The starting design is a 72-residue minibinder that rests its strands and neighbouring loops against the target, bis(5'-adenosyl)-triphosphatase. All structures and binding outcomes here are computed, not measured.

Target: MAAEQALRGVLQFGSHVIPRAQVFLLTPLSFAFTNRKPILPGHVLVATRRPVERFQDLSTEEVGDLFHCAHRVAPVISRIFGGTSLTISVQDGPDAGQTVKQVHVHIIPRRPGDFQRNDDIYHELEEHDSGVGSSEEGKFRSHKEMTDEAARLAVYFPDPH

Starting design: MRPNYFIIDIPDGIAIGYWNLLEKKWKFVVLPDEGPPDEEFEYEIEESDLSLEEIEELFREFVREYIERYFQ

Here is the predicted structure of the unmutated complex.
């Protein structure tokens, strides 16, 4: 696709590489990208561009940019994936389930009955950040699937912002 | 400044060579269009004094090896 060719490059998320084609919104200090292993359909991530591990180590400008980016992304995700509510969360530090050492915000569209209990999602988030323990129960999405979803979402965020 | 990544289209996806900021080393990976990343076909550069040109050549060798293994 022409959009995929125009979006060459990479960003980094912890020890992982994120092809630019999987990023659907890029701000001065943050980026929003599709998820390799979504907990629910429409589960996306917004990360700082700088590889800062802990929330407290973000600058004020980085905090503002990160959550302004998330604020722009959230209604689009809700509309496109049919969520009636959103879980928006940050795991800060290993005791909170952080396994990727770069500050990021989960945005997850929610629907009635998506889990038996509303708080069950936090157990899934712990496994999501670990990545390793759930590879056999949940399949990673391919580069093509993630790129296609990013292209659908990017329509709602015209370049350059 | 000098690029900190290389990307080559391959028949079933993309190959990426990049400077990992946290580990401070070059890494080469394949991201297929279908299925998960091929973790058995990854590479890290252990030498610290290679030029960017030498790293790019190693990346192209990495891509050639992948193509030869899967796309003869």
């Amino acid at each position: 696709m022409a959009a995929e060719q125009a979006l060459r490059g990479v960003l980094q998320f912890g020890s992982h590489v994120i092809p630019r084609a999987q990023v659907f919104l890029l701000t001065p200090l943050s980026f929003a990208f599709t998820n390799r292993k979504p907990i629910l359909p429409g589960h996306v991530l917004v990360a700082t561009r700088r590889p800062v591990e802990r929330f407290q180590d973000l600058s004020t400008e980085e905090v503002g940019d990160l959550f302004h980016c998330a604020h722009r992304v959230a209604p689009v995700i809700s509309r496109i994936f049919g969520g009636t509510s959103l879980t928006i969360s940050v795991q800060d530090g290993p005791d909170a389930g952080q396994t990727v050492k770069q500050v990021h915000v989960h945005i997850i569209p929610r629907r009635p009955g998506d889990f038996q209990r509303n708080d069950d999602i936090y157990h899934e988030l712990e496994e999501h950040d670990s990545g390793v323990g759930s590879s056999e129960e949940g399949k990673f999405r391919s580069h093509k699937e993630m790129t296609d979803e990013a292209a659908r979402l990017a329509v709602y965020f015209p370049d350059p912002h | 400044m000098r690029p900190n990544y290389f990307i080559i289209d391959i028949p079933d996806g993309i190959a990426i060579g990049y400077w990992n900021l946290l580990e401070k080393k070059w890494k080469f990976v394949v991201l297929p269009d279908e299925g998960p990343p091929d973790e058995e076909f990854e590479y890290e550069i252990e030498e610290s004094d290679l030029s960017l040109e030498e790293i790019e050549e190693l990346f192209r060798e990495f891509v050639r090896e992948y193509i030869e293994r899967y796309f003869q």

Binder residues Y5, I16, Y18 and L31 cover a patch around target V10, V17 and P19, while I14 meets target H143 and D9 forms a salt bridge with target R8. The backbones of W19 and L21 hydrogen-bond to target Q12. Throughout, residues not marked as the target's are the binder's.

## Trial 1

Q: Predict the consequence of L31N for target engagement.

A: Weaker engagement is predicted. L31 lies against target P19, whereas the asparagine variant cannot be placed reliably. A polar amide probably suits this nonpolar ring poorly. The start remains the working design.

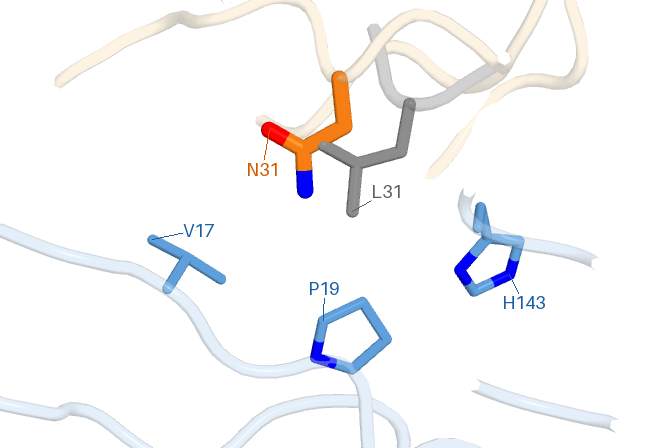
L31N near target V17, P19 and H143, with the old side chain gray, the new one orange and target residues blue. These views use one predicted model apiece and draw its polar contacts as dashes; only those that persist from model to model count as bonds in the text.

## Trial 2

Q: Does E34I improve binding?

A: No, it is predicted to be roughly neutral and is dropped. Either side chain only grazes target S142 from a loop, so isoleucine apparently has little to bury against.

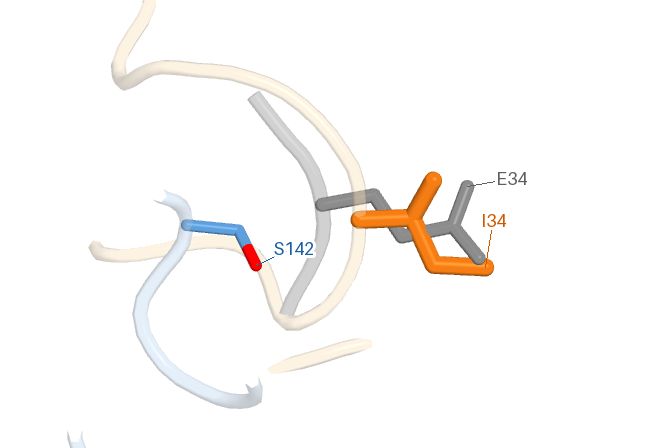
E34I beside target S142.

## Trial 3

Q: Would a variant with E23R and E34D outcompete the working design?

A: Plausibly not; they are modelled as evenly matched. Position 23 loses a faint contact with target S15, and position 34 still skims target S142. These loop charges seem peripheral, and neither substitution is kept.

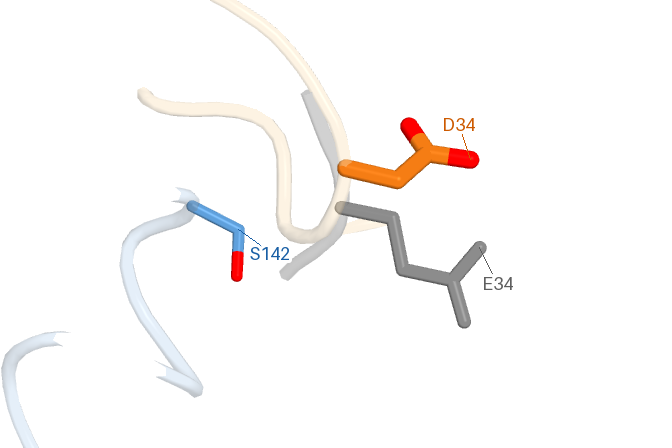
E34D beside target S142.

## Trial 4

Q: Is it correct that a variant with L22K and E34G outperforms the working design?

A: No, predicted performance is on par, so both are dropped. Lysine gives up L22's packing against target G14 and P51. The binder shifts and D33 gains a hydrogen bond to the backbone of target H143, perhaps compensating.

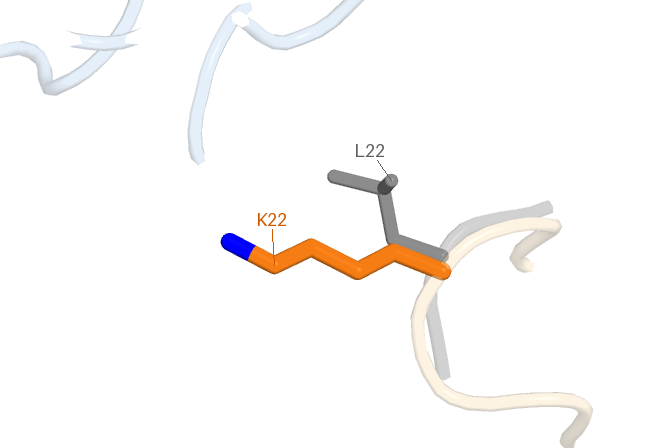
L22K, with the old binder superimposed on the new pose.

## Trial 5

Q: Does D33T disrupt association with the target?

A: No, computed association is essentially unaffected. Threonine trades a backbone hydrogen bond to target S142 for packing and a backbone bond with target K144, while contacts around target Q12 rearrange. The exchanges seem to balance, and D33 stays.

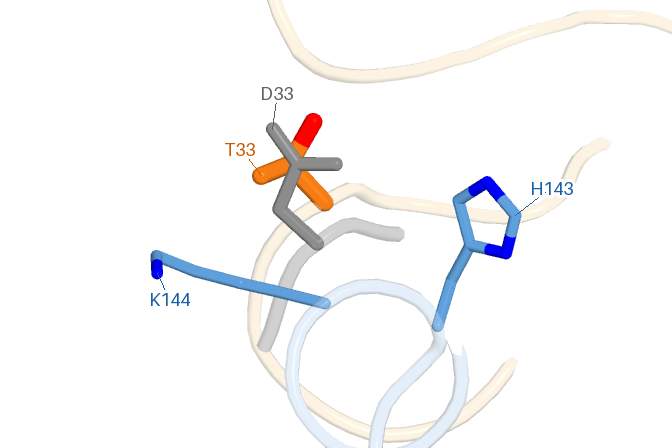
D33T near target H143 and K144.

## Trial 6

Q: Predict how Y18D affects engagement.

A: Engagement is expected to weaken, so Y18 stays. From the second strand, tyrosine covers target Q12 and V17 and hydrogen-bonds to the backbone of target S15. Aspartate leaves no dependable binding arrangement, probably because a short, charged side chain cannot replace that packing.

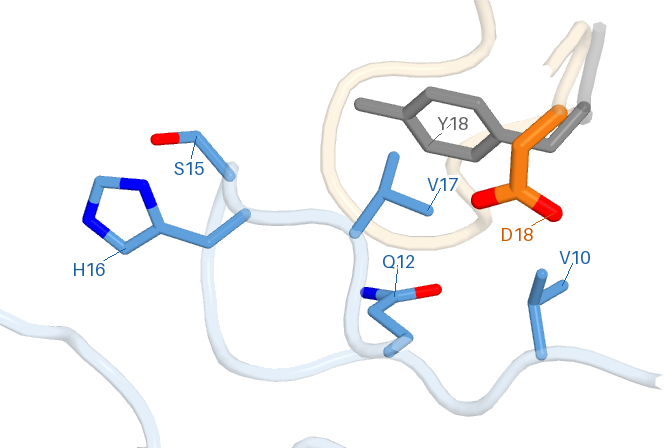
Y18D near target V10, Q12, S15 and V17.

## Trial 7

Q: Do Y5H and L31F together improve binding?

A: Yes, predicted binding improves greatly, and both enter the working design. Histidine keeps tyrosine's contacts with target G9 and V10. On the third strand, leucine packs only against target P19, while phenylalanine also reaches target V17 and H143. The broader ring plausibly fills this site better, though neither substitution is tested alone.

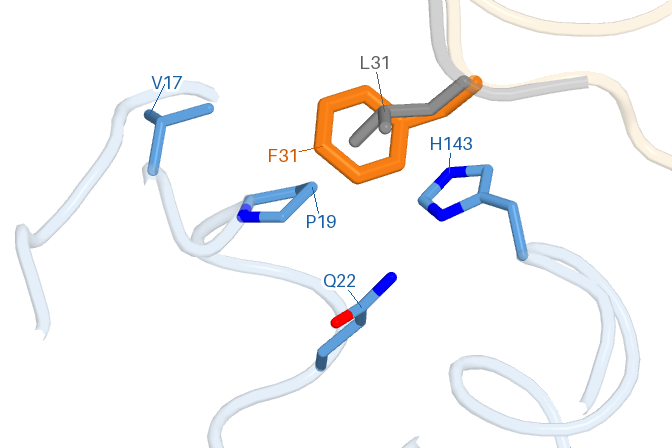
L31F among target V17, P19, Q22 and H143.

## Trial 8

Q: Would the P3I variant outcompete the working design?

A: Plausibly not; the prediction is a tie, and P3 stays. Proline has no lasting contact, whereas isoleucine lies against target V10, L11 and Q12. However, Y18 and W19 lose contacts with target Q12, which may cancel the gain.

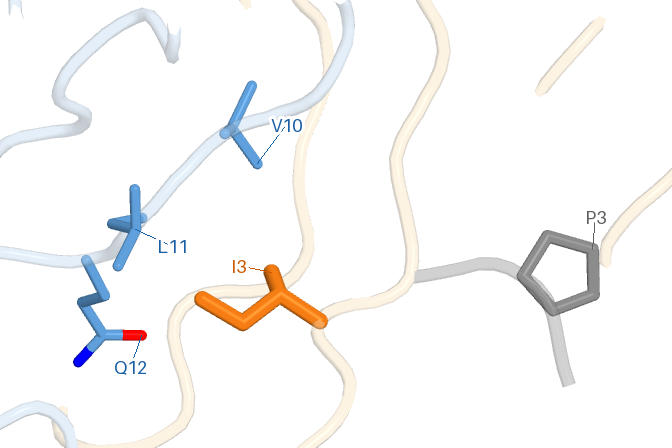
P3I near target V10, L11 and Q12, with the old binder superimposed on the new pose.

## Trial 9

Q: Is it correct that the P32A variant outperforms the working design?

A: Yes, it is predicted to bind better, and P32A is carried forward. Both residues make the same backbone-to-backbone hydrogen bond with target H143, so contacts do not explain the gain. Alanine may simply fit a strand better than proline does.

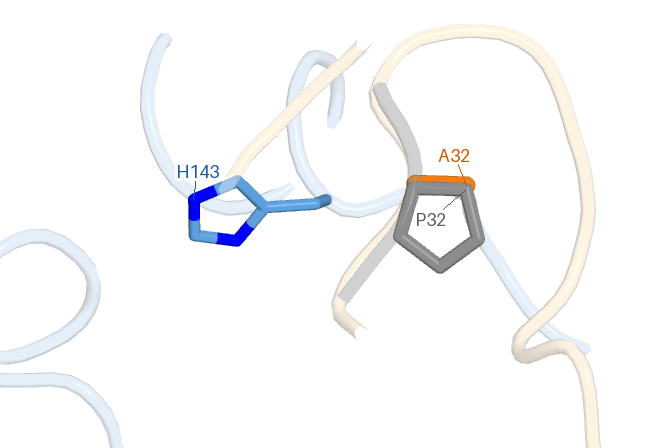
P32A beside target H143.

## Trial 10

Q: Do L21Q and D33Y together disrupt association?

A: Yes, modelled association is far weaker, and both are discarded. Glutamine keeps the backbone bond to target Q12 but loses leucine's packing there. Tyrosine moves a backbone bond from target S142 to target K144, and I14 leaves target H143. Lost packing may be responsible, but either substitution could be the cause.

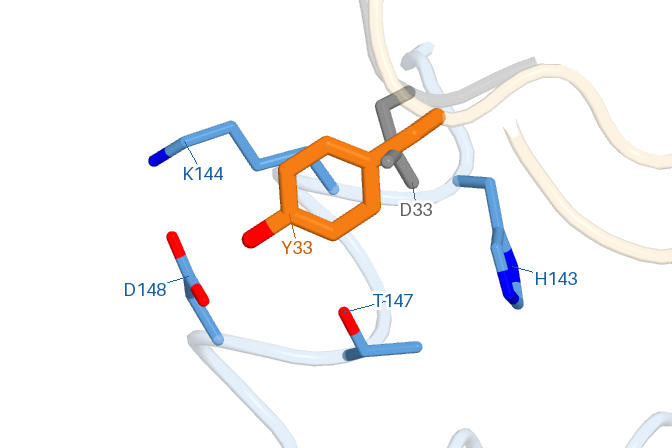
D33Y near target H143, K144, T147 and D148.

## Trial 11

Q: Predict the consequence of I7L with D33G.

A: Computed engagement is weaker, so neither is kept. On the first strand, position 7 shifts from target G9 to target R8. Glycine loses D33's backbone bond to target S142 and its packing against target K144, possibly loosening the loop.

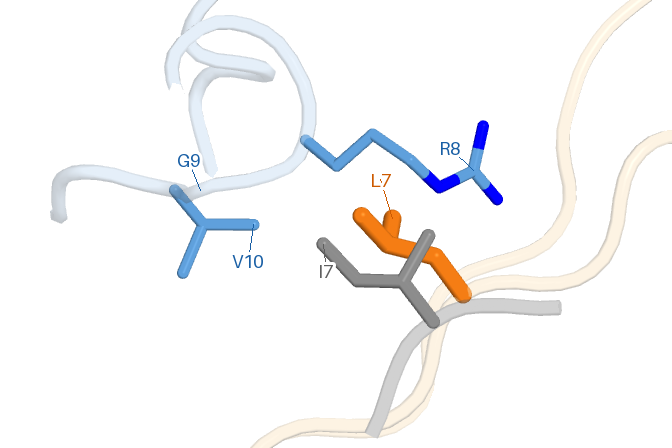
I7L beside target R8, G9 and V10.

## Trial 12

Q: Do L21M and F31W together improve binding?

A: No, they make predicted binding much worse and are dropped. Tryptophan reaches target Q22 and M146 but leaves target V17. Methionine loses packing against target Q12, from which Y18 and W19 also detach. The larger ring may crowd its site, though its effect cannot be separated from methionine's.

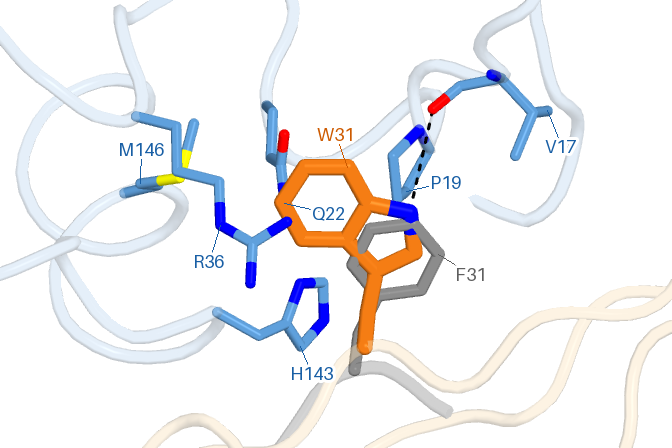
F31W among target V17, P19, Q22, H143 and M146.

## Trial 13

Q: Would a variant with Y18I and P37I outcompete the working design?

A: No, it is expected to lose and is set aside. I18 adds packing against target V10 but lacks tyrosine's hydrogen bond to target S15, and I37 loses a glancing contact with target R36. Isoleucine's branching or the loss of a loop-stiffening proline could be responsible.

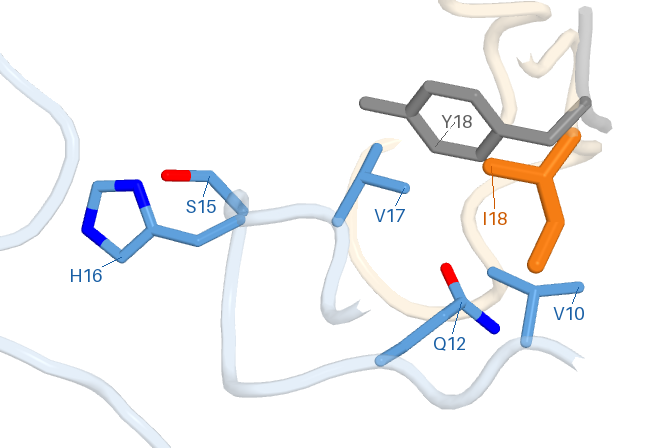
Y18I near target V10, Q12, S15 and V17.

## Trial 14

Q: Is it correct that a variant with L21P and E39Y outperforms the working design?

A: No, it is predicted to underperform and is dropped. Proline still touches target Q12, but positions 19 and 21 lose their backbone bonds to it, plausibly because proline lacks an amide hydrogen and constrains the loop. Y39 only brushes target E137.

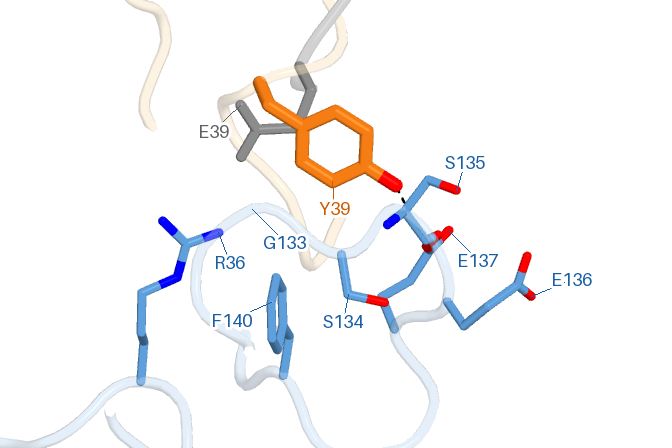
E39Y near target R36, E137 and F140.

## Trial 15

Q: Does E34D alone disrupt association?

A: No, modelled association is about the same, and E34 stays. The shorter acid still grazes target S142 and loses only a marginal contact with target K144, again suggesting a peripheral position.

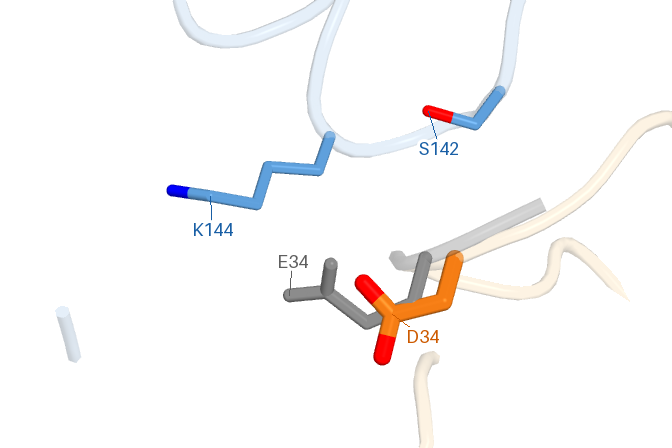
E34D near target S142 and K144.

## Trial 16

Q: Predict how Y18M with D33H affects engagement.

A: No real change is predicted, so neither is kept. Methionine packs against target V10, Q12 and V17, and histidine makes a backbone bond with target K144. N20 gains hydrogen bonds to target Q12 and G14, perhaps offsetting those that positions 18 and 20 lose to target S15.

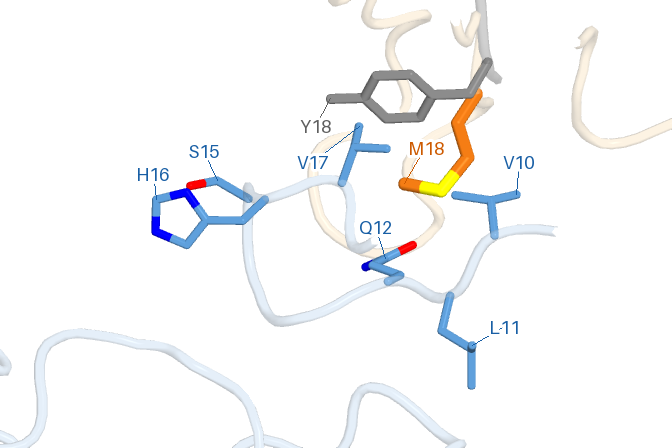
Y18M near target V10, Q12, S15 and V17.

## Trial 17

Q: Do D33E and G35E together improve binding?

A: No, computed binding worsens, and both are dropped. E33 keeps the backbone bond to target S142 but stops packing against target K144, while E35 merely skims target S142. Lost packing or extra charge in an already acidic loop may be the cost.

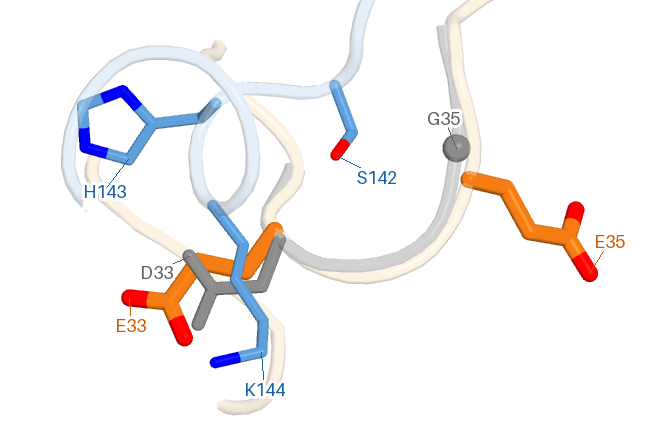
D33E and G35E near target S142, H143 and K144.

## Trial 18

Q: Would a variant with Y18L and G35K outcompete the working design?

A: Yes, it is predicted to win, and both are carried forward. Leucine gives up the hydrogen bond to target S15 but covers target V10, Q12 and V17, while N20 bonds to target Q12 and G14. Lysine, like glycine, hardly meets the target. Trial 16 shows similar contacts without a gain, so leucine's shape or lysine's charge in the acidic loop may make the difference.

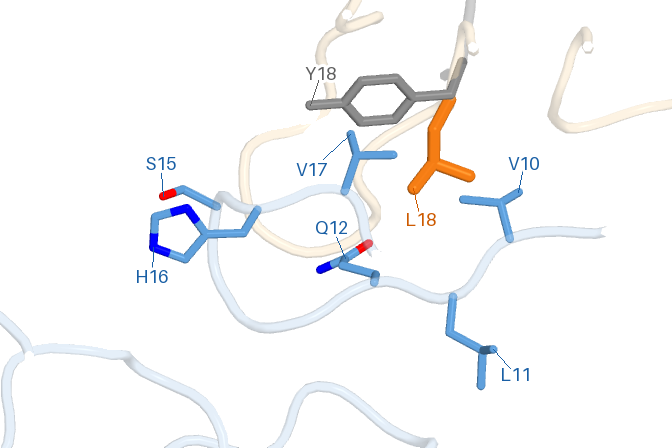
Y18L near target V10, Q12, S15 and V17.

## Trial 19

Q: Is it correct that the N20S variant outperforms the working design?

A: No, its predicted binding is weaker, so N20 stays. Asparagine hydrogen-bonds to target Q12 and the backbone of target G14. Serine scarcely reaches either and is probably too short to bridge them.

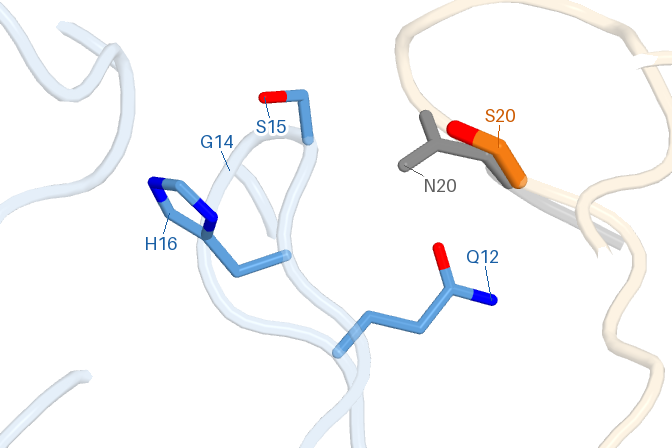
N20S near target Q12, G14, S15 and H16.

## The final design

The best design comes from trial 18. It carries Y5H, Y18L, L31F, P32A and G35K, and is predicted to bind far better than the start, with a confidently modelled interface.

Final design: MRPNHFIIDIPDGIAIGLWNLLEKKWKFVVFADEKPPDEEFEYEIEESDLSLEEIEELFREFVREYIERYFQ

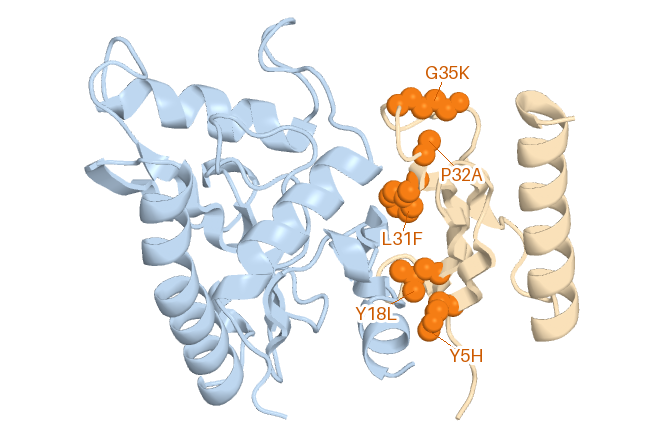
The final complex, with the target pale blue, the binder pale orange and side chains that differ from the start as orange spheres.

The predictions favor a nonpolar strand face over target V10, V17, P19 and H143, supplied by I14, I16, L18, V29 and F31. Phenylalanine at 31 and leucine at 18 belong to the best variants, though each arrives with a second substitution. Alanine at 32, whose backbone bonds to target H143, is favored over proline on its own.

Around that core, they favor asparagine at 20 bridging target Q12 and G14, and probably leucine at 21, since every pair replacing it fares worse. The salt bridge from D9 to target R8 persists but is untested. Position 33 supplies backbone bonds to target S142 and K144 and accepts threonine, while position 34 tolerates varied side chains.

The predictions argue against asparagine at 31, aspartate at 18 and serine at 20. With less certainty, because the evidence comes from pairs, they also discourage tryptophan at 31, proline at 21, glycine at 33 and added negative charge at 35.